Scientist: The target is an HTH cro/C1-type domain-containing protein from Sinomicrobium: MDKNDFNRLLGSFVKARRLERKWSQSVLAARAGNNYQNISAIERGEVSPTLYWICEKLAPALETDPKEFISELFSYMAKERAGRK

The starting nanobody, numbered sequentially along its chain, is: EVQLVESGGGVVQPGGSLRLSCVASRIAVRSNSMAWYRQTPGNQRDWLATIYLLGGTTYADSVKGRFTVSRDNAKNTVYLQMNSLRPEDTALYYCRDVFSDYWGQGTLVTVSS

Structure prediction before any mutation:
């Protein structure tokens, strides 16, 4: 999996978690201490967030333990790479 | 093919409790993140709760503190314990593998005096 594919899958995963709660990108950004433009870029797969930011800002903003967040992300990516429809 | 069968719905008075069950086949609930949703006529399905692979849970604000999701891996079943029920909880309730496109038929919960 190259970096662009990783960022795309991370972005779709983050978007799905945000939309479950019916949050705008601005709401997620406020919770994560970021601006909505950065959330939008992450969701579009245009940037690679740091591991620090994912674990200490993003996962808590989504009310998810960082270990669960990473485990869920990798499960999602594995299913997408297997060609799951 | 994956099948999810929800049950345990019924008519209950406000303040009452119900436990919903979701029995899965062709997937293992221990290996999939499972979630509960509900829907009223003319509206989109609302997410309620998720139980993650490592056993962590998260809840929508509207049900936090009243609803509890759990699973029993031996029975391949996910539960939703619903306490302090209110008329606005009246809906058709669904369980789902979080990454699946499949929706079962649901189980109806009616909260009325």
């Amino acid at each position: 999996m190259d970096k662009n594919d990783f960022n795309r899958l991370l972005g779709s995963f983050v978007k799905a978690r945000r939309l479950e709660r019916k949050w705008s990108q601005s709401v997620l950004a406020a919770r994560a201490g970021n601006n909505y433009q950065n959330i939008s870029a992450i969701e579009r797969g245009e940037v690679s967030p740091t591991l620090y930011w994912i674990c200490e800002k993003l996962a808590p903003a989504l009310e998810t333990d960082p270990k669960e967040f990473i485990s869920e992300l990798f499960s999602y990516m594995a299913k997408e790479r297997a060609g799951r429809k | 093919e994956v099948q999810l069968v929800e049950s345990g719905g019924g008519v209950v008075q406000p303040g009452g409790s119900l436990r919903l069950s979701c029995v899965a086949s062709r997937i293992a609930v221990r290996s999939n993140s499972m979630a509960w949703y509900r829907q009223t006529p003319g509206n989109q399905r609302d997410w309620l709760a998720t139980i993650y692979l490592l056993g962590g849970t998260t809840y929508a604000d509207s049900v936090k503190g009243r609803f509890t999701v759990s699973r029993d891996n031996a029975k391949n079943t996910v539960y939703l314990q619903m306490n302090s029920l209110r008329p606005e909880d009246t809906a058709l309730y669904y369980c789902r593998d979080v990454f699946s496109d499949y929706w079962g038929q649901g189980t109806l919960v009616t909260v009325s005096s």

Colleague: All structures and binding outcomes here are predictions, with no measured affinities behind them.

Scientist: In the binder's CDR2, L53 rests against target E72 and hydrogen-bonds to it through the backbone. Does L53H give the target a stronger predicted partner than the starting design?

Colleague: No, a weaker one, with no reliable pose. A polar ring may fit this spot less well than leucine.

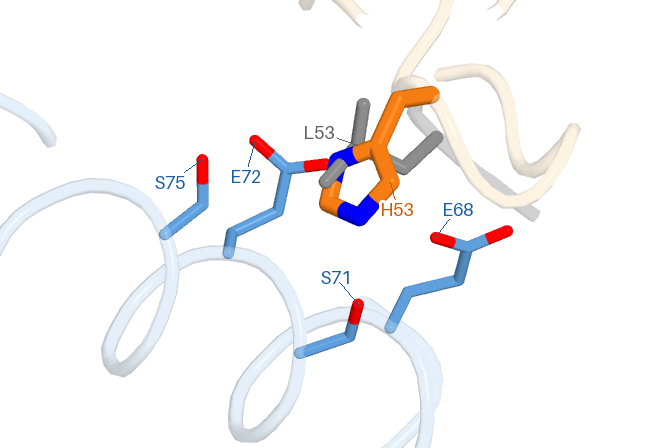
L53H overlaid on the earlier pose near E68, S71, E72 and S75, with the old side chain gray, the new one orange and target residues blue. In every panel, a dashed line is a polar contact in that particular model; the text follows the consensus of the predictions, so the two can differ.

Scientist: Binder F99, in CDR3, packs against target F13 and Y76. Should F99Y be avoided?

Colleague: No, it boosts predicted binding, so we keep it. Tyrosine hydrogen-bonds to the target's E72 side chain and backbone, and lies against E72, S75, Y76 and K79. Its own backbone bonds to K79. The added hydroxyl probably lets the ring serve this partly polar helix better.

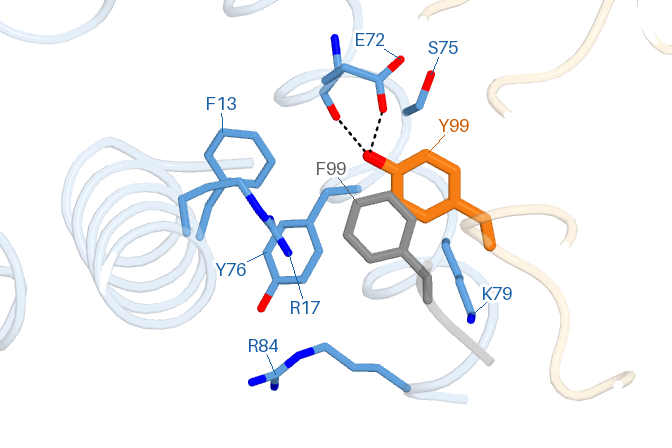
F99Y with target F13, E72, S75, Y76 and K79.

Scientist: In CDR2, Y52 sits against target T64, E68 and E72, while Y59 grazes E63. Is Y52F with Y59H a predicted improvement or regression over the best design so far?

Colleague: An improvement, and both carry forward. F52 keeps the same packing, H59 brushes target R21 and E63, and binder Y99 loses its backbone bond to K79. These contacts don't explain the gain, and neither edit can be credited alone.

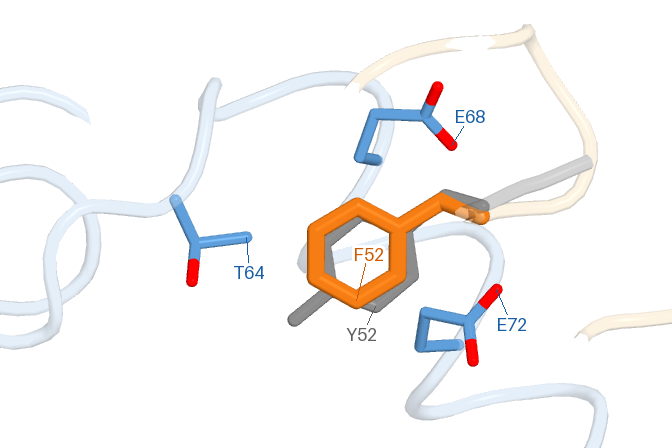
Y52F with target T64, E68 and E72.

Scientist: Binder L53 now only skims target E68, S71, E72 and S75. L54 packs against K67 and E68, with a backbone bond to E68. Does L53P with L54R make a stronger partner?

Colleague: No, a far weaker predicted one, without a dependable placement. Proline removes a backbone NH and restricts the loop, while arginine brings positive charge near target K67. Either could be responsible.

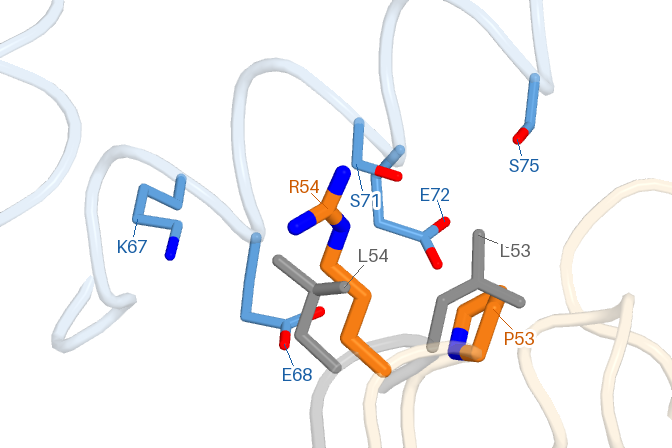
L53P and L54R with target K67, E68, S71, E72 and S75.

Scientist: Should F52R be avoided? It replaces the binder's ring lying on target T64, E68 and E72.

Colleague: Yes, predicted binding drops sharply, and no clear pose emerges. Nearby glutamates make arginine look attractive, but the site seems to favor a flat ring against their side-chain carbons.

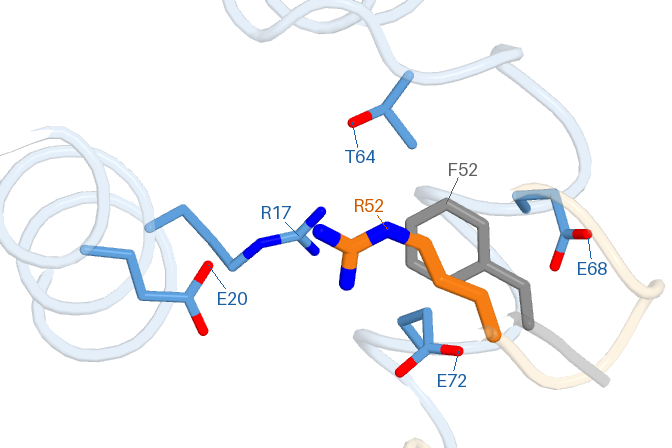
F52R with target R17, E20, T64, E68 and E72.

Scientist: Binder G56, in CDR2, hydrogen-bonds to target E68 through its backbone. Is G56R an improvement or a regression?

Colleague: A large predicted regression, leaving the docking uncertain. The loop may need glycine's small size or flexibility to bring its backbone up to E68.

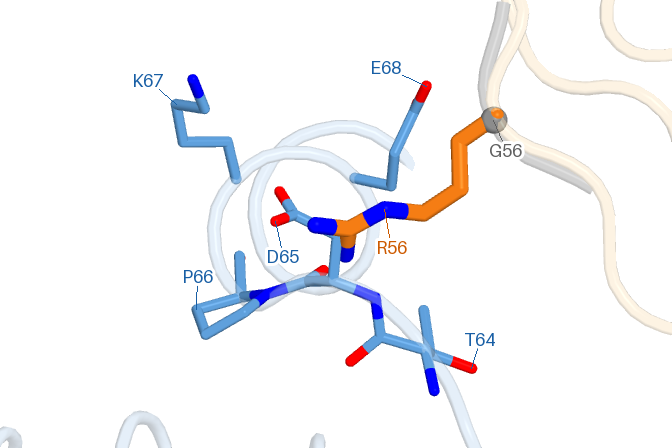
G56R overlaid on the earlier pose near target T64, K67 and E68.

Scientist: Its neighbor G55 also makes a backbone bond to target E68. Does G55R give a stronger partner?

Colleague: No, a much weaker one is predicted, with no trustworthy pose. Glycine can adopt backbone angles that other residues resist, and this turn may depend on them.

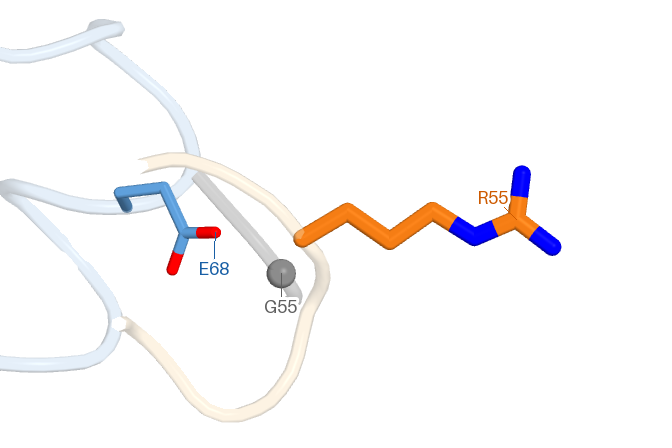
G55R overlaid on the earlier pose near target E68.

Scientist: Should we avoid L54H, changing the binder leucine that rests on target K67 and E68?

Colleague: Yes, expected binding falls steeply, and the complex is poorly defined. Leucine's branched, nonpolar shape probably fits the carbon stretches of those side chains better.

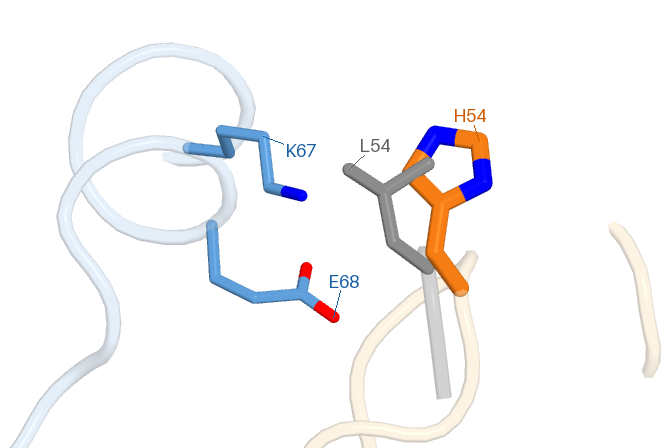
L54H overlaid on the earlier pose near target K67 and E68.

Scientist: What about F52R with L54K, replacing the binder's packing against target T64, K67, E68 and E72? Improvement or regression?

Colleague: A major predicted regression, with no settled pose. F52R is already damaging alone, so we learn only that lysine doesn't rescue it.

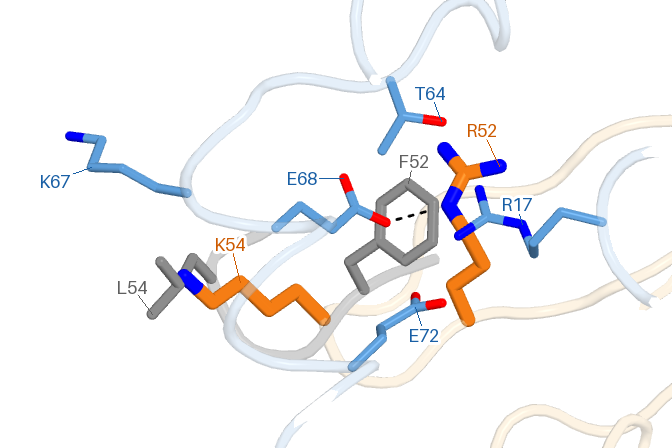
F52R and L54K with target T64, K67, E68 and E72.

Scientist: Binder L53 lightly touches the target helix around E72, and D101 in CDR3 forms a salt bridge with K79. Does L53P with D101H yield a stronger partner?

Colleague: No, a far weaker one in the prediction, which finds no convincing arrangement. Proline may distort CDR2, and histidine gives up the negative charge, but this candidate can't separate those effects.

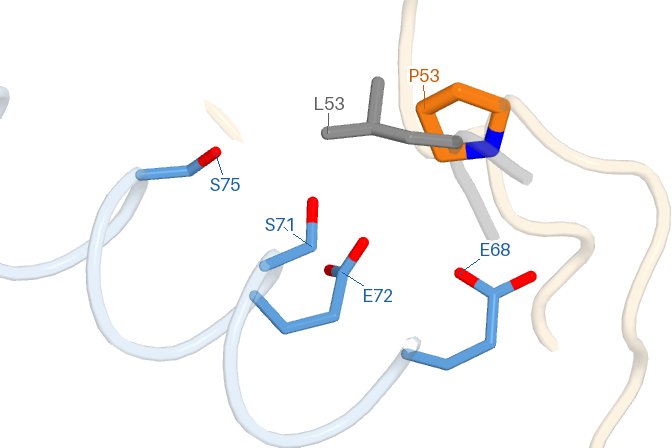
L53P overlaid on the earlier pose near target E68, S71, E72 and S75.

Scientist: In CDR2, T58 hydrogen-bonds to target R21 and the backbone of E63, while F52 covers T64, E68 and E72. Should F52N with T58K be avoided?

Colleague: Yes, modelled binding drops heavily, and the pose is unresolved. Losing the ring could explain it, as could placing a long, positive lysine beside target R21.

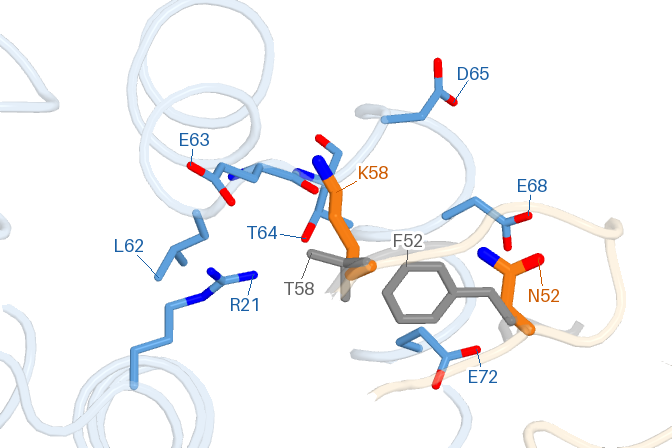
F52N and T58K overlaid on the earlier pose near target R21, E63, T64, E68 and E72.

Scientist: Is D101Q, at the binder's salt bridge to target K79, an improvement or a regression?

Colleague: Neither; it is predicted to perform on par, and we retain aspartate. Glutamine makes no lasting target contact, but binder R96 also no longer sits near the like-charged K79. Those changes may cancel, or the bridge may contribute little.

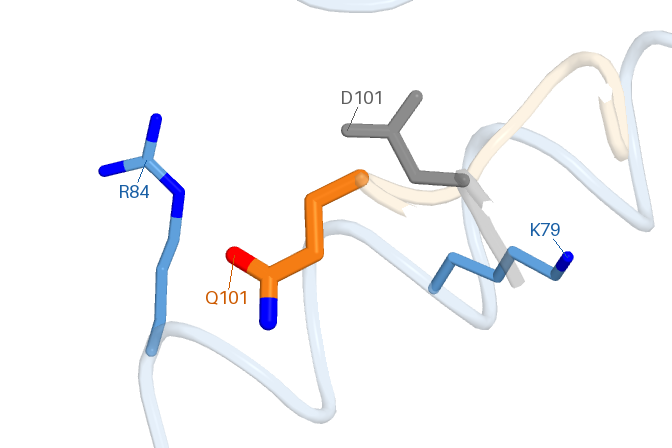
D101Q with target K79 and R84.

Scientist: Does G56A, adding just a methyl where the binder's backbone meets target E68, give a stronger partner?

Colleague: No, a much weaker predicted one, with no credible pose. Since alanine and arginine both fare badly, the likely requirement is glycine itself, for its backbone freedom or a close fit.

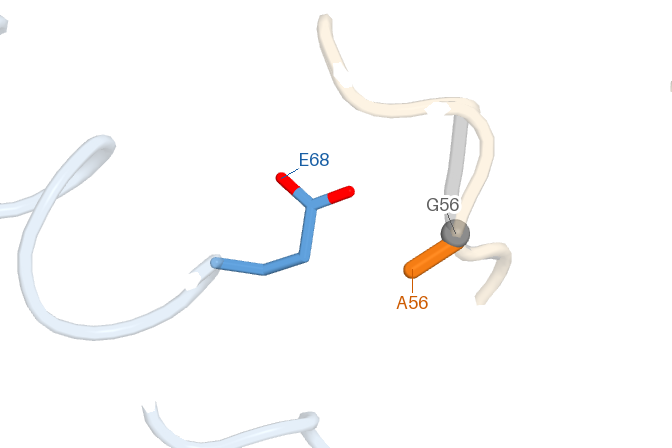
G56A overlaid on the earlier pose near target E68.

Scientist: Should L54F be avoided? It keeps the binder's contact position on target K67 and E68 nonpolar.

Colleague: Yes, computed binding falls sharply, and the placement is unclear. Hydrophobicity alone seems insufficient. Together with the histidine result, this suggests leucine's size and shape matter.

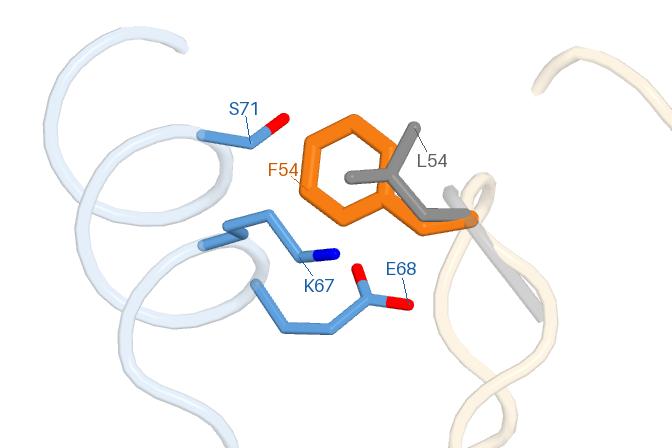
L54F overlaid on the earlier pose near target K67, E68 and S71.

Scientist: Binder V98, in CDR3, hardly reaches target K79. Is V98R an improvement or a regression?

Colleague: A large predicted improvement, and we keep it. Arginine forms salt bridges with target E20 and E72, which probably outweigh its closeness to the positive R17.

Elsewhere, binder L53 gains a backbone bond to E68, and T58 switches from E63's backbone to its side chain. Binder Y99 loses its bond to E72's backbone, and binder K64 comes near the like-charged R21.

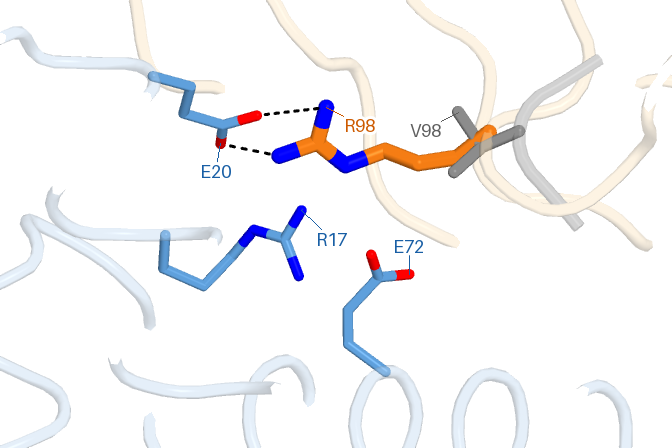
V98R with target R17, E20 and E72.

Scientist: Binder S100, also in CDR3, makes only slight contact with target K79. Does S100W give a stronger partner than the best design so far?

Colleague: No, a far weaker one is expected, without a well-defined pose. The contacts don't explain why, though such a bulky ring might reshape CDR3.

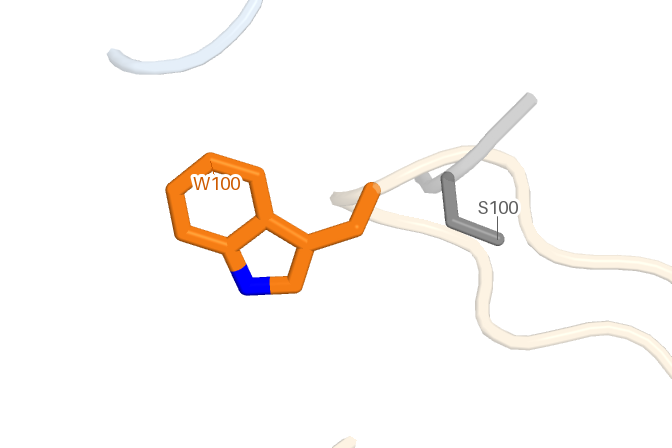
S100W overlaid on the earlier pose, with no target residue close enough to draw.

Scientist: Which design comes out best overall?

Colleague: The one carrying Y52F, Y59H, V98R and F99Y. It is predicted to bind far better than the start, with moderate confidence in its interface: EVQLVESGGGVVQPGGSLRLSCVASRIAVRSNSMAWYRQTPGNQRDWLATIFLLGGTTHADSVKGRFTVSRDNAKNTVYLQMNSLRPEDTALYYCRDRYSDYWGQGTLVTVSS

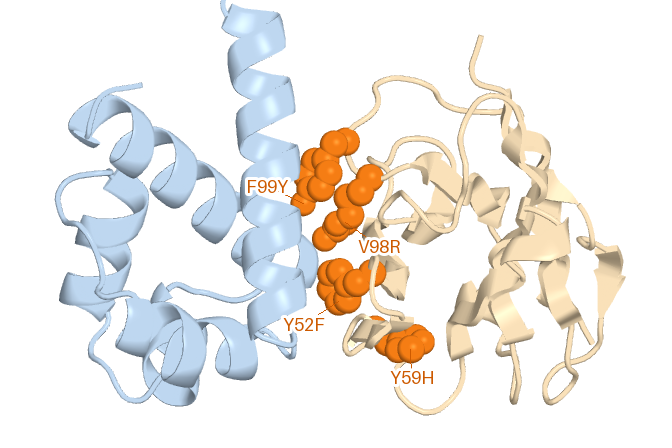
The final complex, with the target pale blue, the binder pale orange and changed side chains as orange spheres.

Scientist: What does this target want from a binder?

Colleague: The predictions favor a CDR2 backbone that hydrogen-bonds to target E68, with leucines at binder 53 and 54, glycines at 55 and 56, and an aromatic ring at 52. In CDR3, they favor arginine at 98 to bridge target E20 and E72, and tyrosine at 99 to combine packing on Y76 with a hydrogen bond to E72.

Around that core, binder S33 bonds to E72, T58 bonds to R21 and E63, and framework W47 packs against E20 and R21. Binder D46 and K64 pair with target K22 and E63, while D101's salt bridge appears dispensable.

The predictions argue against replacing the CDR2 glycines, putting rings at 53 or 54, or placing tryptophan at 100. Nearby glutamates alone don't justify a positive charge: arginine is favored at 98, where it replaces a barely used side chain, but disfavored at 52, 55 and 56, where it likely disrupts an existing fit.